Researcher: The target is the ATP synthase F1 complex delta/epsilon subunit N-terminal domain-containing protein from Candidatus Amesbacteria: MAKLALQVEVRSRQGLMFEGELFALSSFNKTGPFDVLPTHTNFITMIKDKLTLRRQDGRTEEINVADGVMMVEGNKVKVFLGITKT

The starting antibody Fv, numbered sequentially along each chain, is: VH: QVQLVQSGAEVKKPGASVKVSCKASGYTFLYYFIHWVRQAPGQGLEWMGRIIPQNGNIKYAPRLQDRVTMTRDTSTSTVYMELSSLRSEDTAVYYCASELVHRTYWGQGTTVTVSS VL: DVVMTQSPLSLPVTLGQPASISCKSSQSLLDKNGNSSLNWFQQRPGQSPRRLIYQVSYRSPGVPDRFSGSGSGTDFTLKISRVEAEDVGVYYCLQTSYEPLLFGQGTRLEIK

Predicted starting complex, target first:
């Protein structure tokens, strides 16, 4: 497997929250829970509840999400949290 | 449609080894962690360790680390657990389980009986 | 090692009544973001375990909403709002923040 990692950037209104390589990224959207793997899939989705960052050694970190958007292009993922202003 | 199919029951003598297989289908095998968990008759669940099929990263339970070996064959989507120097207290049902944050799947279990 | 202690170990319940199972960890499970990797598993008689709850309070796919999880830090609870006959089995908690992973002792739920 030539590309076995996600390249991830997570930002909020307060700035950069995470940047680096991850094994997987998991969250929730309107249809329920989902996982992002390094499979060269492209999509954009709104996210909520939690964002789970799974590192290459299997450890996880969870970030609480009121609202956000996740943009996936191949193995690159950008996440923007706190996008709603009301 | 997701399946974890384990090898059949085994009867072993003390001091022998056993190797249990767990073949996965219906999901993205490389990215789910595979755990091994055993359950002695009438007892609770005991975690034995886990392997990440994609990179081969392994953690063993400290109680078993001298006797357990986990391997994987990515071409057949199969993981293996081998337990050596068997004792009567190793009599148990051995489960494989795959895990990613939102999803888990369990094999049907493999009964290993260690008797003289 | 992080030890998980369940109570009660035996839980007879009348059909249709609520049930509650406690799980306590020997160390706090809070991460720096206030989250905990605490899971609940169900094992029906003669079956493999299945996960009911992960990350304290999230139901796994296909798990009925009568199952709920709560708690923080060291104290966690699984609740069944109305016990059904199919809920008979043994329930285990497990934390996944610290290796080695140690299951709770199990709580046997029975219909009385």
């Amino acid at each position: 497997m030539a590309k076995l990692a996600l390249q991830v950037e997570v930002r909020s209104r307060q700035g950069l929250m995470f940047e680096g390589e991850l094994f997987a990224l998991s969250s929730f959207n309107k249809t329920g829970p989902f996982d992002v793997l390094p499979t060269h899939t492209n999509f954009i989705t709104m996210i909520k509840d939690k964002l789970t960052l799974r590192r290459q050694d299997g450890r996880t970190e969870e970030i609480n999400v009121a609202d956000g958007v996740m943009m996936v292009e191949g193995n690159k993922v950008k996440v923007f949290l706190g996008i709603t202003k009301t | 449609q997701v399946q974890l199919v384990q090898s059949g029951a085994e009867v072993k003598k003390p001091g022998a080894s056993v190797k249990v297989s767990c073949k996965a289908s219906g999901y993205t095998f490389l990215y789910y962690f595979i755990h091994w968990v055993r359950q002695a008759p009438g007892q609770g669940l005991e975690w034995m360790g886990r392997i990440i099929p994609q990179n081969g990263n392994i953690k063993y339970a400290p109680r078993l680390q001298d006797r357990v070996t986990m391997t994987r064959d990515t071409s057949t989507s199969t993981v293996y657990m081998e337990l050596s120097s068997l004792r009567s207290e190793d009599t148990a049902v051995y489960y494989c389980a795959s895990e990613l944050v939102h999803r888990t799947y369990w094999g049907q279990g493999t009964t290993v009986t260690v008797s003289s | 090692d992080v030890v998980m202690t369940q109570s009660p170990l035996s839980l007879p319940v009348t059909l249709g009544q609520p049930a509650s199972i406690s799980c306590k960890s020997s160390q706090s499970l809070l991460d720096k973001n206030g989250n905990s990797s605490l899971n609940w598993f169900q094992q029906r008689p003669g079956q493999s375990p299945r996960r009911l709850i992960y990350q304290v309070s999230y139901r796994s796919p296909g798990v009925p909403d009568r199952f709920s999880g709560s708690g923080s830090g060291t104290d966690f609870t699984l609740k069944i709002s109305r016990v059904e006959a199919e809920d008979v089995g043994v329930y285990y908690c497990l934390q996944t923040s610290y290796e080695p992973l140690l299951f709770g002792q199990g709580t046997r739920l029975e219909i009385k």

Modeller: All structures and outcomes here are computed rather than measured, so real binding may differ.

Researcher: What does H:I52P/H:N55D do in the heavy chain?

Modeller: It ranks far worse than the start. H:Ile52 rests against target Phe23 and Asp57, and H:Asn55 hydrogen-bonds to the target's Gln56 backbone. The variant has no reliable pose; proline may distort the loop, or target Asp57 may repel the aspartate.

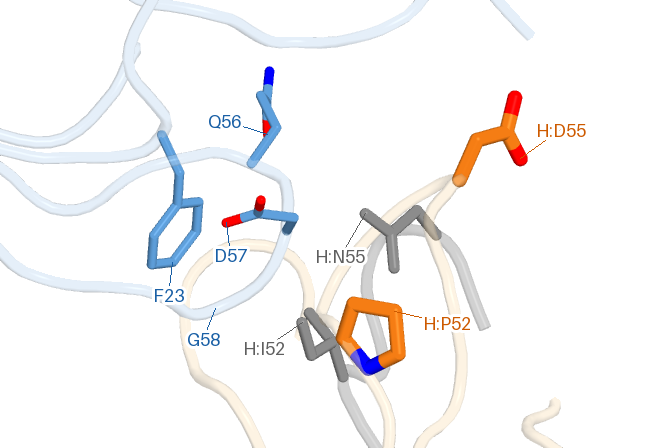
H:I52P/H:N55D near target Phe23, Gln56 and Asp57, with old side chains gray, new ones orange and target residues blue. Dashes in these pictures mark polar contacts in a single prediction; the discussion ignores those that don't recur across predictions.

Researcher: And H:E99P/L:D31E, which also alters the light chain?

Modeller: Predicted binding is much weaker, with no dependable placement. Proline removes the H:Glu99 salt bridge to target Arg54, a plausible cost, while L:Glu31 retains the negative charge that lay near target Glu62.

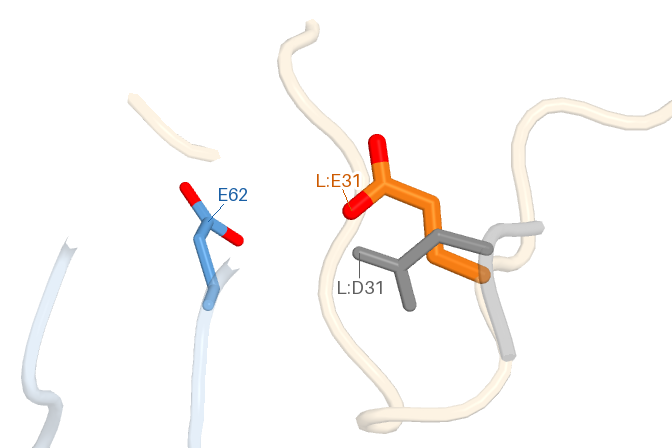
L:D31E overlaid on the parent's pose beside target Glu62.

Researcher: How does L:K32N/L:S36R fare?

Modeller: It ranks worse. Neutral asparagine cannot replace the L:Lys32 salt bridge to target Glu61. L:Ser36 only grazes target Glu62, and the new pose is too uncertain to show what arginine does.

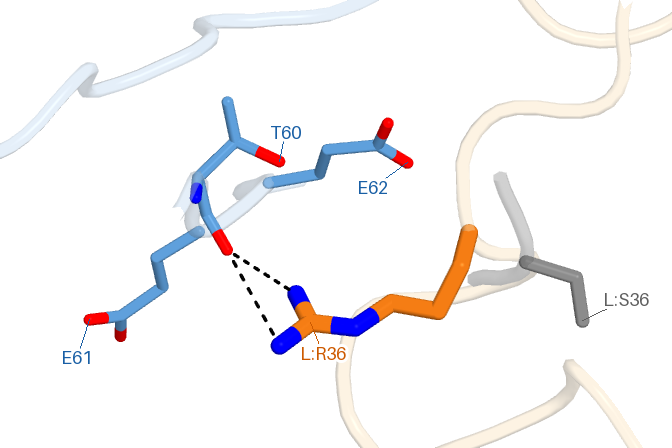
L:S36R near target Thr60, Glu61 and Glu62.

Researcher: What about H:L100N/H:R103Y/L:E99Y?

Modeller: It is computed to be strongly favorable and becomes the parent. Where leucine lay against target Asp35, H:Asn100 makes a hydrogen bond, probably a better match for a carboxylate. H:Tyr103, like the arginine, skims target Pro33 and Asp35, and L:Tyr99 gains faint contact with target Asp57 and Gly58.

Target Glu62 trades a hydrogen bond from L:Gln55 for one from L:Ser37 and no longer sits close to L:Asp31, while L:Asn33 loses its backbone bond to target Asn64. No single substitution can take the credit.

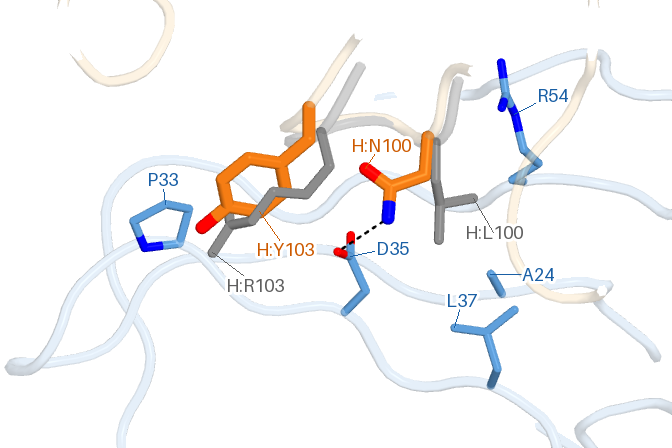
H:L100N/H:R103Y near target Pro33, Asp35 and Arg54.

Researcher: What follows from H:Y31E/L:S37L?

Modeller: Predicted binding is weaker, so the parent stays. H:Glu31 still touches target Leu37, but puts a charge against that hydrophobic side chain. L:Leu37 lies against target Thr60 and Glu62 without serine's hydrogen bond to Glu62. Either mismatch may matter, although L:Gln55 regains its bond there.

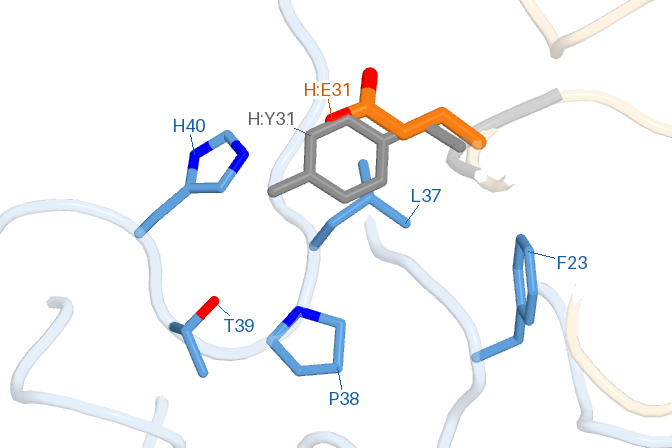
H:Y31E near target Phe23, Leu37 and Pro38.

Researcher: And H:N55V/L:S36D?

Modeller: It ranks far worse and cannot be placed reliably. H:Asn55 hydrogen-bonds to both the backbone and side chain of target Gln56, which valine's side chain cannot do. Aspartate may also add repulsion where L:Ser36 grazed target Glu62.

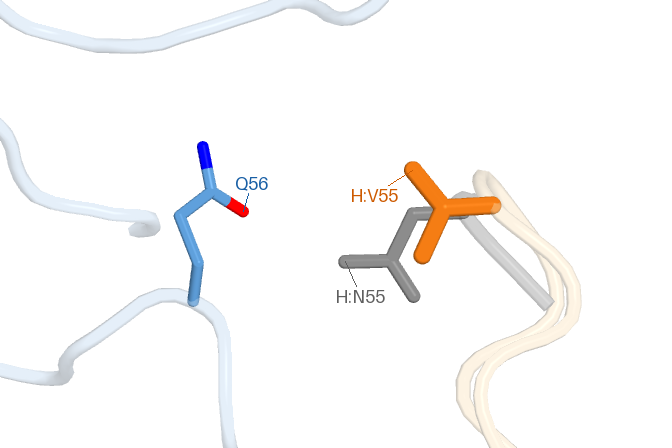
H:N55V overlaid on the parent's pose beside target Gln56.

Researcher: What happens with H:Y31G/H:F33L?

Modeller: The pair is predicted to stabilize the complex and is carried forward. Tyrosine leaned on target Leu37, whereas H:Gly31 hardly reaches it. H:Leu33 keeps phenylalanine's contact with target Arg54 but drops Phe23 and Gly58, and H:His102 loses its hold on target Phe34. These losses do not explain the gain.

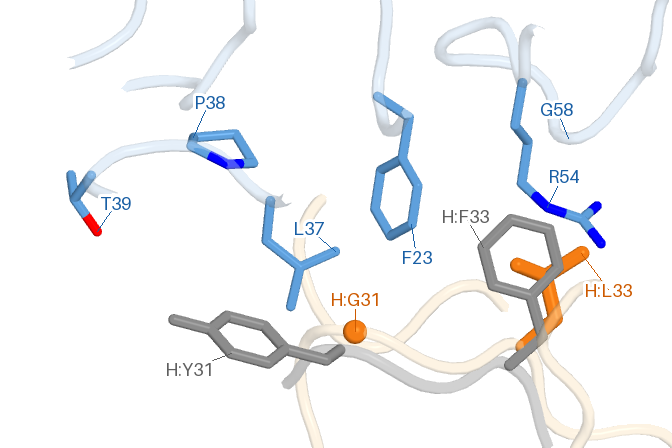
H:Y31G/H:F33L near target Phe23, Leu37 and Arg54.

Researcher: How about H:Q54G/H:N100D?

Modeller: It is computed to be strongly unfavorable. Glycine gives up the H:Gln54 hydrogen bond to the target's Leu4 backbone and most of its contact with Phe23. H:Asp100 replaces a hydrogen bond to target Asp35 with a close like charge. Both plausibly hurt.

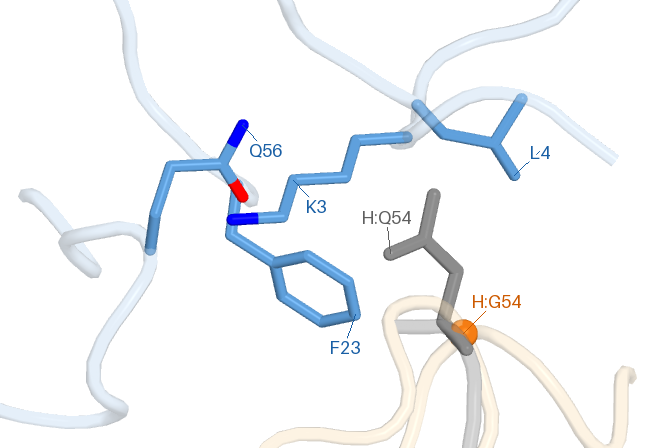
H:Q54G near target Leu4 and Phe23.

Researcher: What does the trial of H:L33Y/L:S36P give?

Modeller: Much weaker predicted binding, with no trustworthy pose. Tyrosine may crowd the spot where H:Leu33 meets target Arg54, though phenylalanine fitted there. L:Ser36 scarcely contacts target Glu62, so proline might act through loop shape.

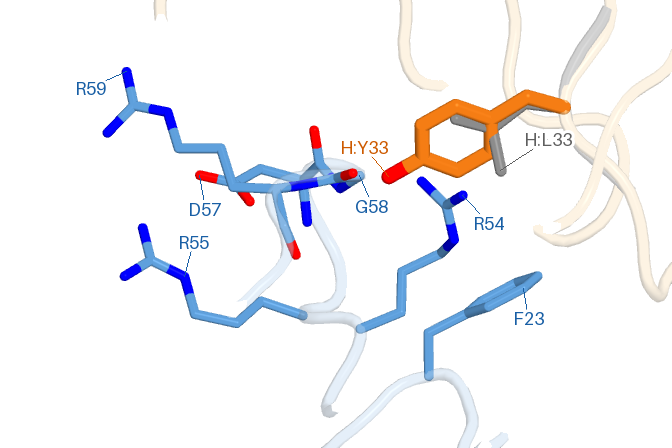
H:L33Y overlaid on the parent's pose near target Phe23 and Arg54.

Researcher: And L:D31R/L:Y99I?

Modeller: It ranks about the same, and the parent stays. Unlike the aspartate, L:Arg31 hydrogen-bonds to the target's Thr60 backbone, while L:Ile99 loses tyrosine's faint contact with target Asp57 and Arg59. Bonds from L:Asn33 to target Glu61 and L:Ser37 to target Glu62 also disappear, perhaps cancelling the gain.

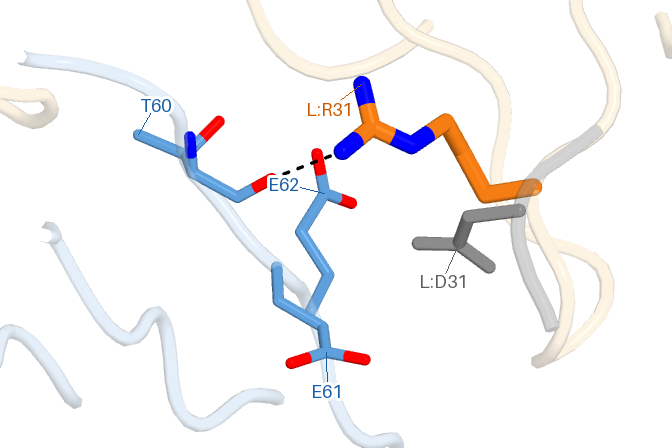
L:D31R near target Thr60, Glu61 and Glu62.

Researcher: What comes of H:R50H/L:Y98L?

Modeller: Predicted binding is stronger, making this the parent. H:His50 gives up arginine's hydrogen bond to the target's Asp57 backbone, but H:Lys59 now forms a salt bridge with that aspartate, and H:Asn57 bonds to the target's Gln56 backbone. L:Ser37 loses its bond to target Glu62. The shorter histidine may let its neighbors approach. Neither L:Tyr98 nor L:Leu98 steadily touches the target, though an indirect contribution remains possible.

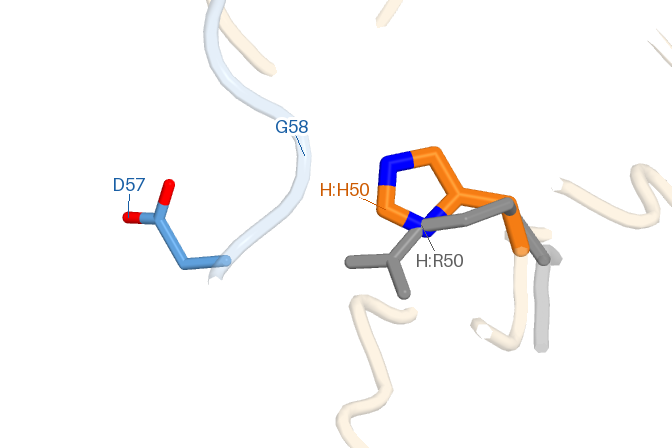
H:R50H beside target Asp57 and Gly58.

Researcher: How does L:N35Y/L:Y99V compare?

Modeller: It ranks far worse, and the pose shifts. L:Asn35 hydrogen-bonds to target Lys50, Asn64 and the Glu62 backbone; tyrosine instead meets target Lys3, suggesting that its ring does not fit that polar network. L:Val99 also loses tyrosine's contact with target Arg59.

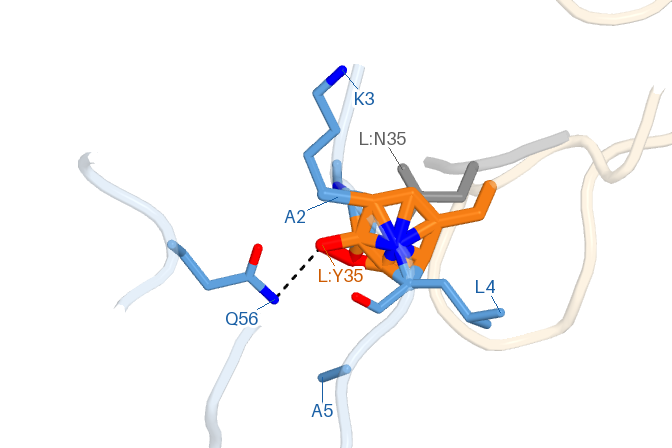
L:N35Y near target Lys3 and Leu4, with the parent overlaid on the new pose.

Researcher: What about H:K59R/L:Y54R?

Modeller: It is predicted to destabilize the complex greatly. H:Arg59 keeps the salt bridge to target Asp57 but loses lysine's packing. Framework L:Arg54 gains a salt bridge to target Glu62, where tyrosine only brushed target Phe28. However, L:Asn35, L:Gln55 and L:Tyr58 lose contacts with target Asn64, Thr52 and Asp49, respectively, which may outweigh the new charge pair.

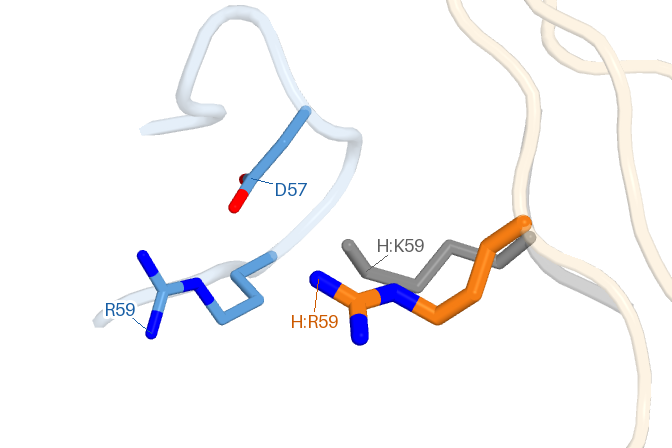
H:K59R near target Asp57 and Arg59.

Researcher: And H:I52R/H:V101T?

Modeller: Predicted binding is far weaker, with the pose unresolved. H:Ile52 fits against target Phe23 and Asp57, and H:Val101 against target Ser26 and Thr52. Both replacements add polarity where compact nonpolar side chains may fit better.

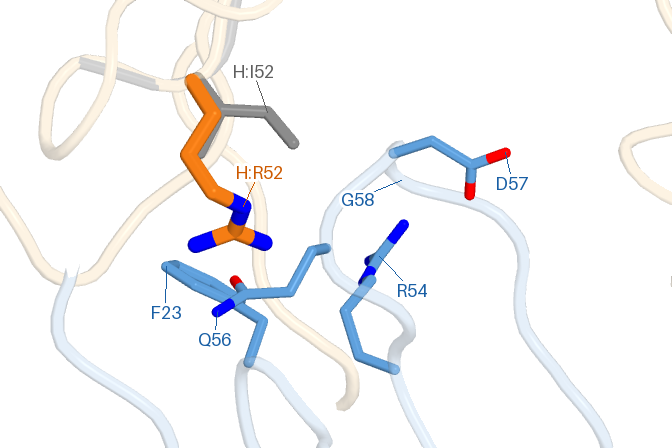
H:I52R overlaid on the parent's pose near target Phe23 and Asp57.

Researcher: What does H:I52Y/L:Q55K/L:Y58H do?

Modeller: It ranks far worse, without a credible pose. It alters the H:Ile52 contact with target Phe23, the L:Gln55 hydrogen bond to target Thr52, and the L:Tyr58 ring lying against target Phe28, Asp49 and Lys50. Any of these could be responsible.

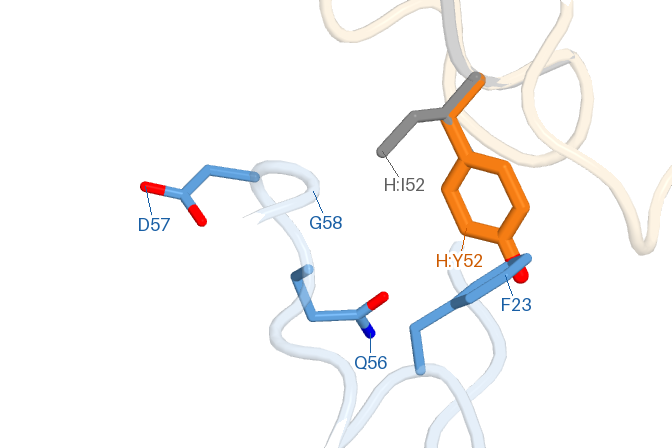
H:I52Y overlaid on the parent's pose near target Phe23 and Asp57.

Researcher: How does H:G31V/H:N57H fare?

Modeller: It is computed to be highly unfavorable. H:Val31 restores packing against target Leu37. H:His57 rests on target Gln56 and Asp57 but lacks asparagine's bond to the Gln56 backbone, and H:Lys59 loses its salt bridge and packing with target Asp57. The added packing seemingly cannot repay those losses.

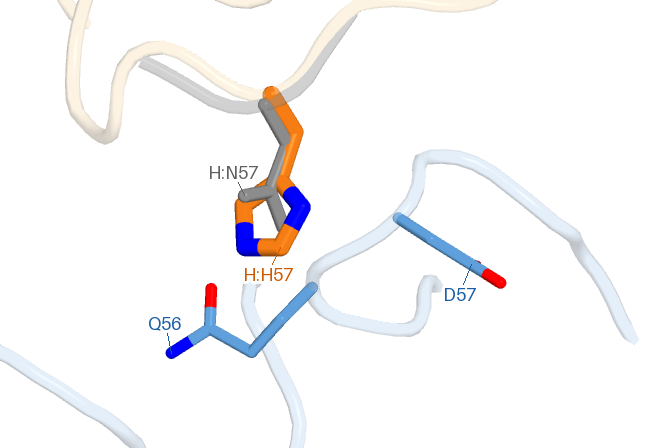
H:N57H beside target Gln56 and Asp57.

Researcher: Which design is best overall?

Modeller: The one carrying H:Y31G/H:F33L/H:R50H/H:L100N/H:R103Y/L:Y98L/L:E99Y, which ranks far better than the start and has a confidently predicted interface: VH: QVQLVQSGAEVKKPGASVKVSCKASGYTFLGYLIHWVRQAPGQGLEWMGHIIPQNGNIKYAPRLQDRVTMTRDTSTSTVYMELSSLRSEDTAVYYCASENVHYTYWGQGTTVTVSS VL: DVVMTQSPLSLPVTLGQPASISCKSSQSLLDKNGNSSLNWFQQRPGQSPRRLIYQVSYRSPGVPDRFSGSGSGTDFTLKISRVEAEDVGVYYCLQTSLYPLLFGQGTRLEIK

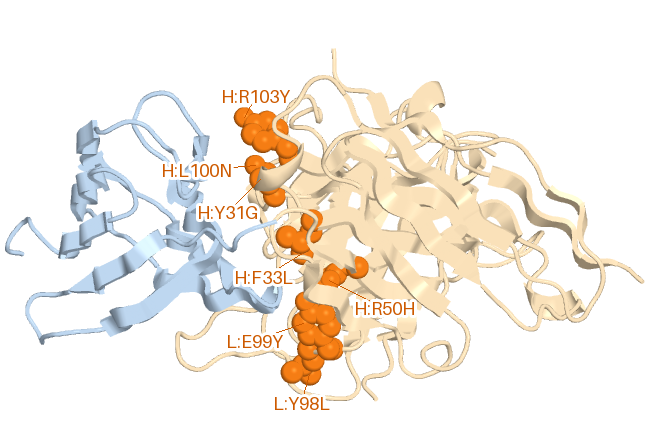
The final complex, with the target pale blue, the binder pale orange and side chains differing from the start as orange spheres.

Researcher: What does this target want from a binder?

Modeller: The predictions favor neutral hydrogen-bonding side chains: H:Asn100 at target Asp35, H:Asn55 and H:Asn57 at target Gln56, H:Gln54 at the target's Leu4 backbone, L:Gln55 at target Thr52, and L:Asn33 and L:Asn35 along the target's Glu61 to Asn64 strand. They also favor charge pairs from H:Glu99, H:Lys59 and L:Lys32 to target Arg54, Asp57 and Glu61, respectively. Packing comes from aliphatic H:Leu33, H:Ile52 and H:Val101, with the H:His102 and L:Tyr58 rings around target Phe28.

They disfavor loop prolines, acids facing target Asp35, and bulky or nonpolar replacements for the bonding asparagines. Because substitutions come in groups, each preference remains an inference.